Interface edits in a minibinder against a LuxR family transcriptional regulator

The target is a LuxR family transcriptional regulator.

Target sequence: MSRIRVHLADSDYFSRAGISGVLSTADDFVLEQVTDSMPEAISGAAELKPDVILLEATTDGHDLYGAIQEISEQSPDTKIVVMAGRYNRNEIALAYEAGSSGLISKSSISAELPSALRMLVAGYQLFAPPTDGWDPTSRVTRRSIHQEAFQELGERDRGLVRLVAAGLTNAQISRIAHISEGSVKLHLARVMDELSVSNRVQLAVIAAEAGLVTSADLKIA

Starting binder sequence: GPPTWEELHQIALRMAKIMKDKGLKELETKDDRGNTVKAKAFTKDGKPQAAVQSQNKVVIVPIQ

A model of the two together, with the target as the first chain:
Amino acid sequence: MSRIRVHLADSDYFSRAGISGVLSTADDFVLEQVTDSMPEAISGAAELKPDVILLEATTDGHDLYGAIQEISEQSPDTKIVVMAGRYNRNEIALAYEAGSSGLISKSSISAELPSALRMLVAGYQLFAPPTDGWDPTSRVTRRSIHQEAFQELGERDRGLVRLVAAGLTNAQISRIAHISEGSVKLHLARVMDELSVSNRVQLAVIAAEAGLVTSADLKIA
Amino acid sequence: GPPTWEELHQIALRMAKIMKDKGLKELETKDDRGNTVKAKAFTKDGKPQAAVQSQNKVVIVPIQ
Repeated sequence: MSRIRVHLADSDYFSRAGISGVLSTADDFVLEQVTDSMPEAISGAAELKPDVILLEATTDGHDLYGAIQEISEQSPDTKIVVMAGRYNRNEIALAYEAGSSGLISKSSISAELPSALRMLVAGYQLFAPPTDGWDPTSRVTRRSIHQEAFQELGERDRGLVRLVAAGLTNAQISRIAHISEGSVKLHLARVMDELSVSNRVQLAVIAAEAGLVTSADLKIA
Repeated sequence: GPPTWEELHQIALRMAKIMKDKGLKELETKDDRGNTVKAKAFTKDGKPQAAVQSQNKVVIVPIQ
């Protein structure tokens, strides 16, 4: 029987070595390509058409969902599996809609990985939501996720987002909110993680798109 | 403890068959370890499927 051909994209050397070690415990796998570059993973899948490609979610900072979509379009028989360390159910939904056949936690990669990949090659789909269930019938987009996430924020956190988007410094926010600058930093970090943004510029853009900021808000800075 | 991927998959195949045979859109059972297993029918790309979940694992199988 032919071996299952596997490609791996992951920027972390130890993670790549760990996955290689787990797959080497079974003789029906060959790790055909390993890369730390998502563009190389995409072109490799298009060229070689492996049975499975494992994509670590943060590889080189590339747009994961765009990569999934490109691979799915260029190599439609390749099963795409996302490996993620920290994620929420919306990220699972986006991976599924982009064409992923699975999403598994990097923290729980184990002796089960070979059996999971065999199931994916056999045509089944596997997803590991972090806490509560995930409903694959739900429609999500990046815009709808941001709008929903803003609505789920408490009024205090929405107020924080407005002040940051208006250009106020943490010191100015600290005075307005009557909390320490350290507390402002902690609240902001939590909100940015919850909204899946990595810096204040991204936060301001997304807040404006969601209608949280007006031109009057922007003048007060 | 939670089911393995293989255990959940075997239960999911059995649940999908029951759902087809009885025309059910949802089904709930327990595995041999006492974990709740929930199945929900849906259609993607014109193909009927079941999403079967226990704890932090979801397996999607066809409803044939």

Every structure described here, and every gain, loss or lack of change, is estimated by computation rather than measured.

Round 1. T4V+K44M is predicted to impair binding severely. In the parent, here the starting design, binder T4 sits in a loop against target E112, while K44 on strand 2 lies along target Y96 and hydrogen bonds to its backbone. Methionine keeps much of lysine's reach but cannot donate that bond, which may be part of the cost. The variant has no reliable placement on the target, so there are no new contacts to examine, and the parent stays.

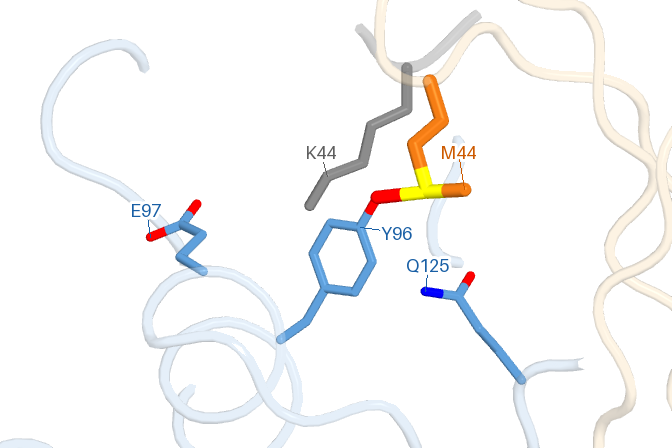
The binder edit K44M near target Y96, E97 and Q125, with the old side chain in gray, the new one in orange and target residues in blue. Each close-up shows one of several predicted models, with close polar atoms joined by dashes; the text counts only contacts that most of the models share.

Round 2. L13Y+N56V comes out far behind in the prediction. Binder L13, on helix 1, rests against target Y124, and the loop residue N56 only grazes the target from F127 to P130. Tyrosine might crowd the space that leucine fills, but the variant settles into no trustworthy binding mode, and either edit could be responsible. Neither is kept.

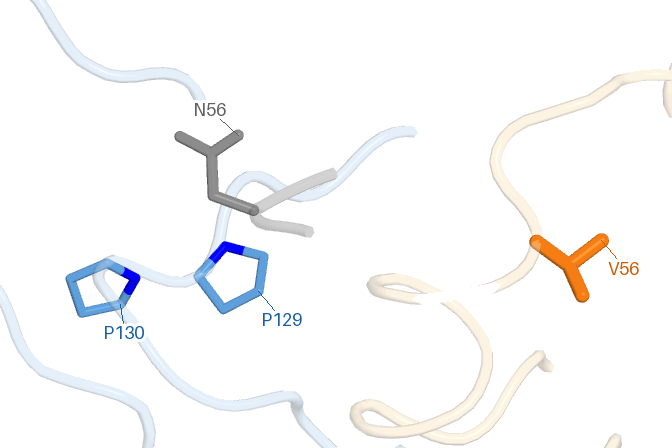
N56V beside target P129 and P130, with the variant superimposed on the parent's pose.

Round 3. With F42W+A51V, predicted binding is reduced. On binder strand 2, W42 meets the same target residues as the phenylalanine did, Y96, P136 and T137, and V51 on strand 3 adds target T137 to its contact with P136. The losses lie elsewhere: binder T4 leaves target E112, W5 leaves target F127, and K44 gives up its bond to the target backbone. Enlarging both side chains together may shift how the binder sits, and the pair is dropped.

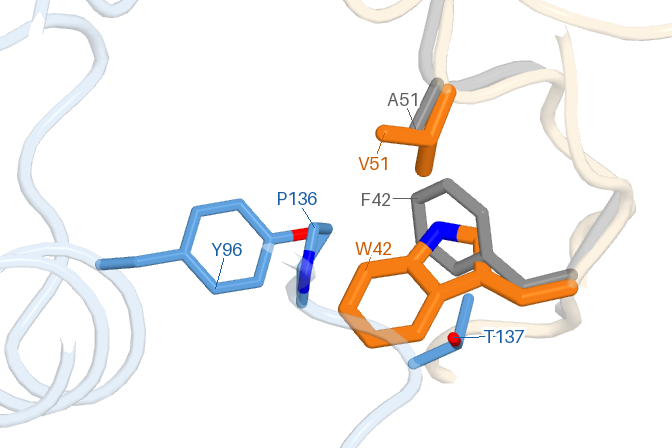
F42W+A51V with target Y96, P136 and T137.

Round 4. Predicted affinity decreases sharply for K57I+I60M. Both edits fall on binder strand 4, which pairs with the target strand at Q125 and F127. In the parent, K57 forms a salt bridge with target E112, and I60 nestles among target Y96, Q125, F127 and W134. The edits remove a charge and swap a branched side chain for a more flexible one. Either could matter, but the resulting complex is too uncertain to interpret, and the parent stands.

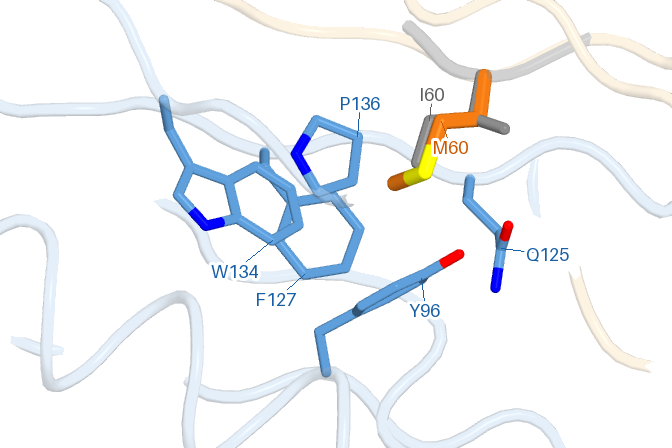
I60M among target Y96, Q125, F127, W134 and P136, with the variant superimposed on the parent's pose.

Round 5. K44R is predicted to improve binding. Arginine still lies against target Y96, and in place of lysine's bond to that backbone it makes a salt bridge with target E97. It also touches target R139, while binder K40 picks up target T137. The longer side chain and its broad charged head probably gain enough to outweigh the like charge of R139. This variant becomes the parent.

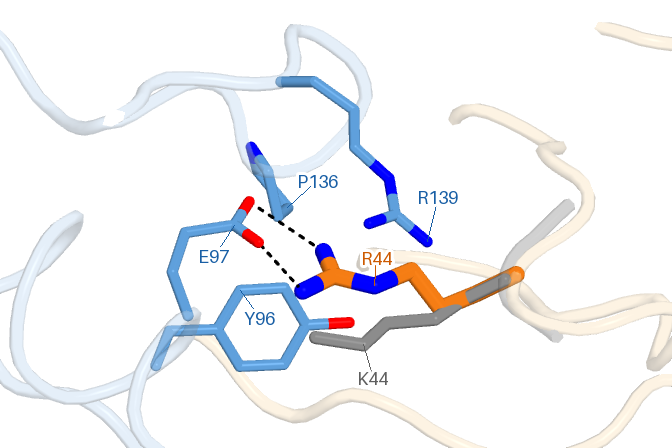
K44R with target Y96, E97, P136 and R139.

Round 6. W5Q+H9R is computed to be unfavorable. On binder helix 1, W5 spreads over target E112, M119, L126, F127 and A128. Glutamine finds hydrogen bonds to target E112, S115 and the A116 backbone, but its packing shrinks to M119 and L126. Binder R9 keeps histidine's partners, target M119 and Y124, while binder P62 slips off Y124. The new polar bonds may be poor compensation for a large ring on a mostly nonpolar patch, though the edits are not tested separately. Both are discarded.

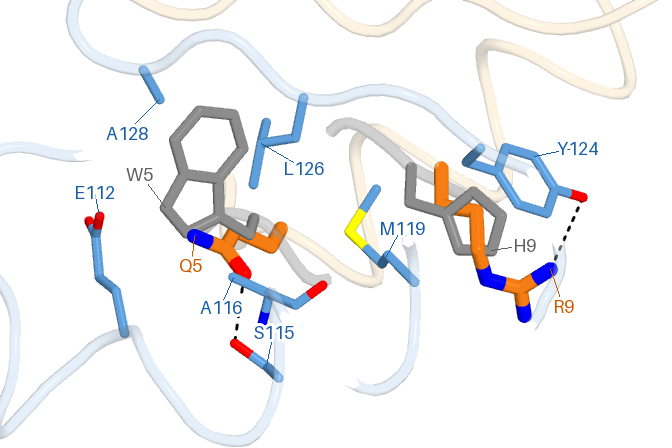
W5Q+H9R with target E112, S115, A116, M119, Y124, L126 and A128.

Round 7. R44G+Q53T greatly reduces predicted binding. Glycine removes the side chain that reaches target Y96 and E97, and it is also a poor residue for holding a strand in shape. Binder Q53, on strand 3, only brushes target P129, G133 and W134 in this parent, so R44G is the likelier cause. No dependable complex emerges to check that against, and the parent is retained.

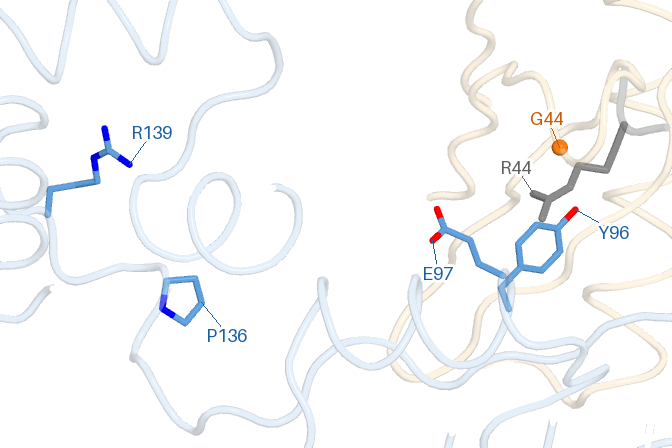
R44G with target Y96, E97, P136 and R139.

Round 8. K57M falls far behind the parent in the prediction. The salt bridge to target E112 disappears, and methionine makes only glancing contact with target F127. Binder W5 also stops packing against E112 and V58 loses target P129, although R44 gains a hydrogen bond to target Y96. Since methionine is close to lysine in size, this single edit points to the positive charge as what matters, which also fits round 4. K57 stays.

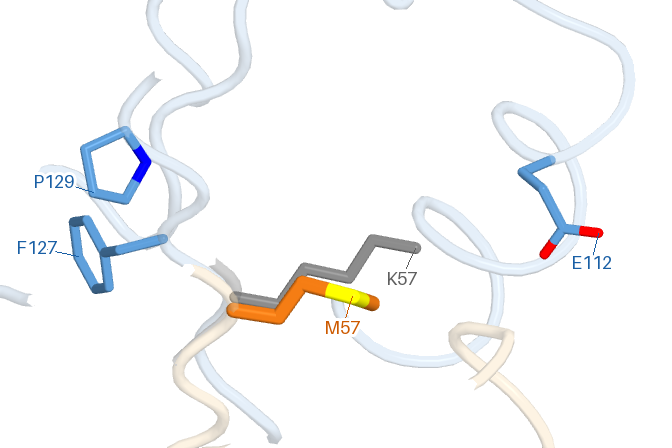
K57M with target E112, F127 and P129.

Round 9. Predicted affinity increases with H9L+K20Y. Binder L9 sits against target M119 and Y124 just as histidine did, and position 20, further along helix 1, has no lasting contact with the target before or after. Leucine plausibly suits those largely nonpolar partners better, but the unchanged contacts do not explain the gain, and Y20 may contribute indirectly. Both edits pass into the parent.

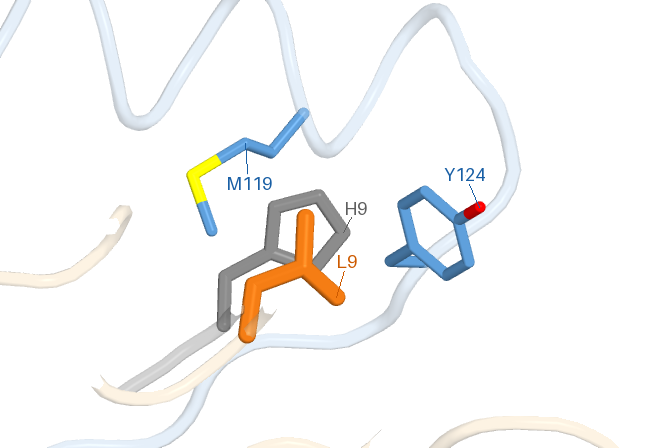
H9L against target M119 and Y124.

Round 10. R44I+K57G is computed to be strongly unfavorable. The parent's R44 and K57 pair with target E97 and E112, respectively, and neither replacement can form a salt bridge. The variant cannot be positioned on the target with any confidence. Losing K57 was already very costly in round 8, so this says little about isoleucine at position 44. The parent carries on unchanged.

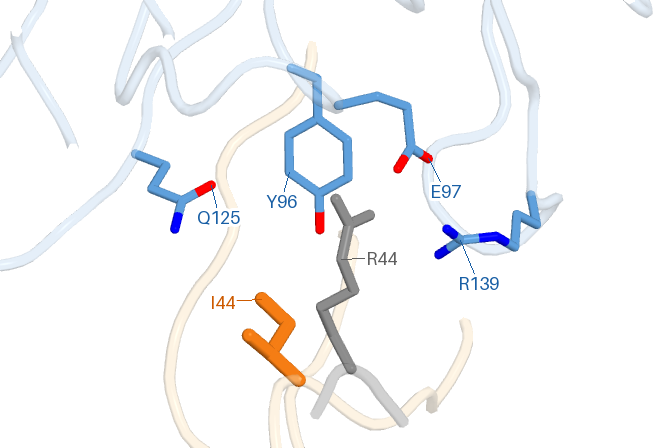
R44I with target Y96, E97, Q125 and R139.

Round 11. A51I+N56M comes out ahead in the prediction. Binder I51 reaches target W134 as well as P136. Where asparagine only skimmed the surface, M56 lies against target P130 and T131 and makes a backbone hydrogen bond to D132. Nearby, binder Q53 bonds to the target backbone at G133 and W134, and the backbone of binder Q55 bonds to D132. Binder R44 is no longer close to the like charge of target R139, though F42 loses target P136 and I60 loses target W134. A closer fit along this target loop seems the likely benefit, and the edits share the credit and go forward together.

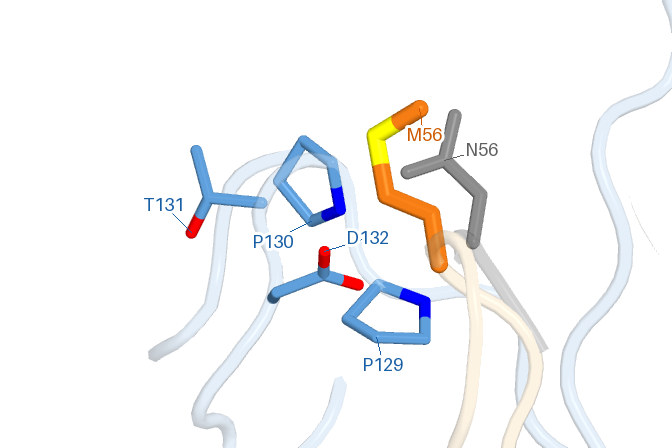
N56M along target P129, P130, T131 and D132.

Round 12. Predicted binding is much reduced by L9E+I60V. Binder E9 still touches target M119 and Y124 and adds a hydrogen bond to the tyrosine, but it brings a charge into fairly nonpolar surroundings. Binder V60 preserves the backbone pairing with target Q125 yet no longer reaches Y96 or F127. Binder T4 also loses target E112, and W5 loses both its bond to E112 and its contact with F127. An underfilled site and a poorly hydrated carboxylate could each contribute, and neither edit is adopted.

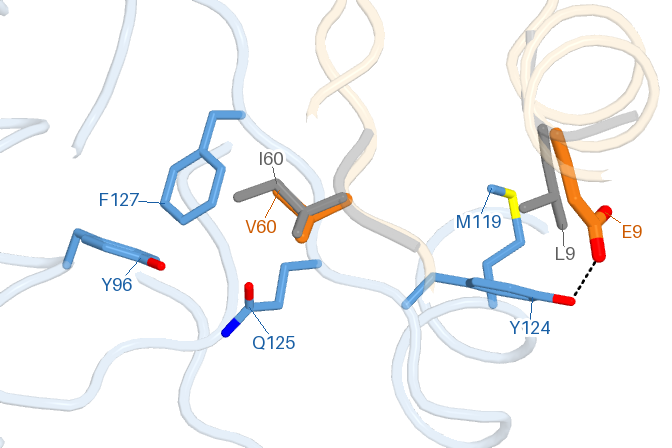
L9E+I60V with target Y96, M119, Y124, Q125 and F127.

Round 13. L9F+Q53E is predicted to impair binding by a wide margin. Binder F9 adds target L126 to M119 and Y124, while W5 trades target F127 for A116. Binder E53 falls out of steady contact, and the bonds from binder Q55 to target D132 and from R44 to the target Y96 backbone vanish too. Glutamate cannot donate hydrogen bonds to backbone carbonyls and may be repelled by target D132 and D135, although the bulkier F9 could also be displacing the helix. The parent remains.

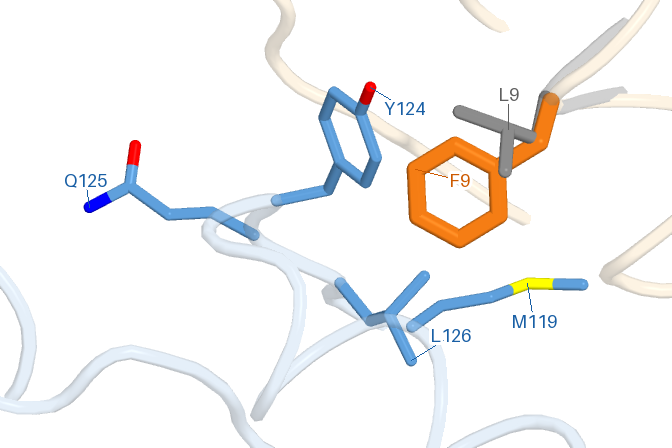
L9F with target M119, Y124, Q125 and L126.

Round 14. K40G decreases predicted affinity. The lysine on binder strand 2 forms a salt bridge with target D135, whereas glycine makes no stable contact, and binder Q53 also stops packing against target G133. The lost charge pair is the simplest explanation, perhaps along with a looser strand. K40 is kept.

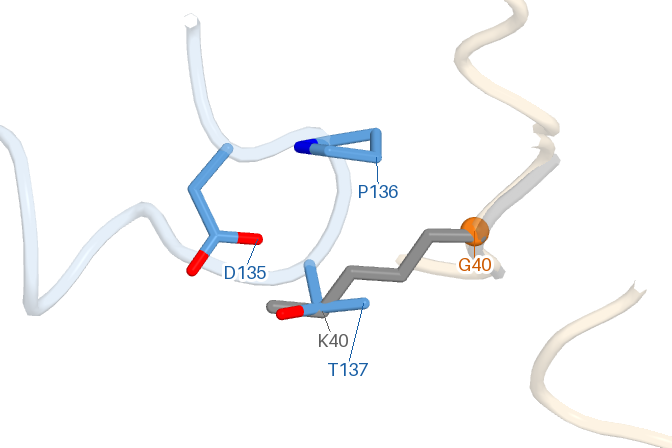
K40G with target D135, P136 and T137.

Round 15. S54T comes out behind in the prediction. Binder S54, on strand 3, hardly reaches target D132, and threonine has no persistent contact at all. The changes show up in its neighbors: Q53 loses its bond and packing with target G133, and Q55 loses its backbone bond to target D132. The added methyl group may nudge this segment away from the target loop. Serine stays.

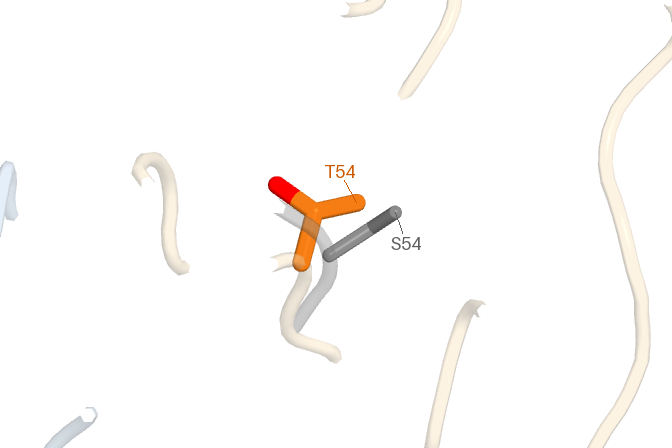
S54T on the binder, with no target residue near enough to draw.

Round 16. M56H+V59N is computed to be highly unfavorable. Binder H56 hydrogen bonds to the target backbone at P129 and P130 and still touches T131, but the packing against P130 goes, as do the backbone bonds from binder positions 55 and 56 to target D132. On strand 4, V59 lightly touches target M119, Q125 and L126, whereas N59 bonds to the Q125 backbone. Both edits replace nonpolar side chains with polar ones, whose new bonds may not repay the cost of shedding water. The parent is kept.

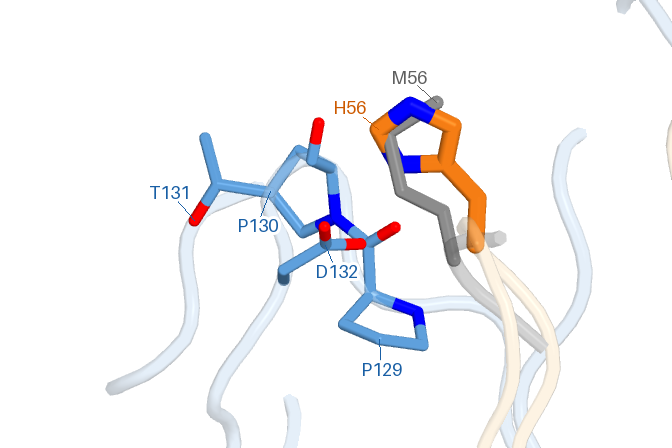
M56H with target P129, P130, T131 and D132.

The best design overall is the one from round 11, which carries H9L+K20Y+K44R+A51I+N56M. It comes out far ahead of the starting design in the prediction, and its interface is modelled with confidence.

Final binder sequence: GPPTWEELLQIALRMAKIMYDKGLKELETKDDRGNTVKAKAFTRDGKPQAIVQSQMKVVIVPIQ

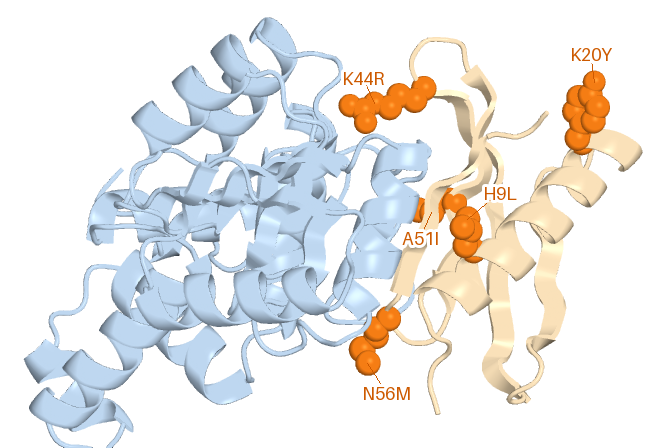
The whole final complex, with the target in pale blue, the binder in pale orange and the side chains that differ from the start as orange spheres.

The predictions favor a binder that pairs its strand 4 backbone, at V58 and I60, with target F127 and Q125 and surrounds that pairing with nonpolar contacts. In the best design, isoleucine at binder position 60 reaches target Y96 and F127, tryptophan at 5 covers the patch around target M119 and L126, and binder L9, L13, V61 and P62 gather around target Y124.

Around this center they favor positive side chains, and here single edits supply the evidence. Binder K57, facing target E112, is especially costly to lose, and K40, facing target D135, also matters. Arginine is preferred to lysine at binder position 44, although in the final complex it holds target Y96 through packing and hydrogen bonds, without the earlier E97 salt bridge. Along the target loop from P130 to T137, the favored arrangement is binder I51 and M56 together, with F42 alongside, a hydrogen-bond donor such as glutamine at 53, and a small serine at 54.

The predictions argue against removing those positive charges or adding a branch at binder position 54. More tentatively, because the edits came in pairs, they disfavor smaller side chains at 5 and 60, acids at 9 and 53, larger rings at 13 and 42, and giving up nonpolar packing merely to add hydrogen bonds.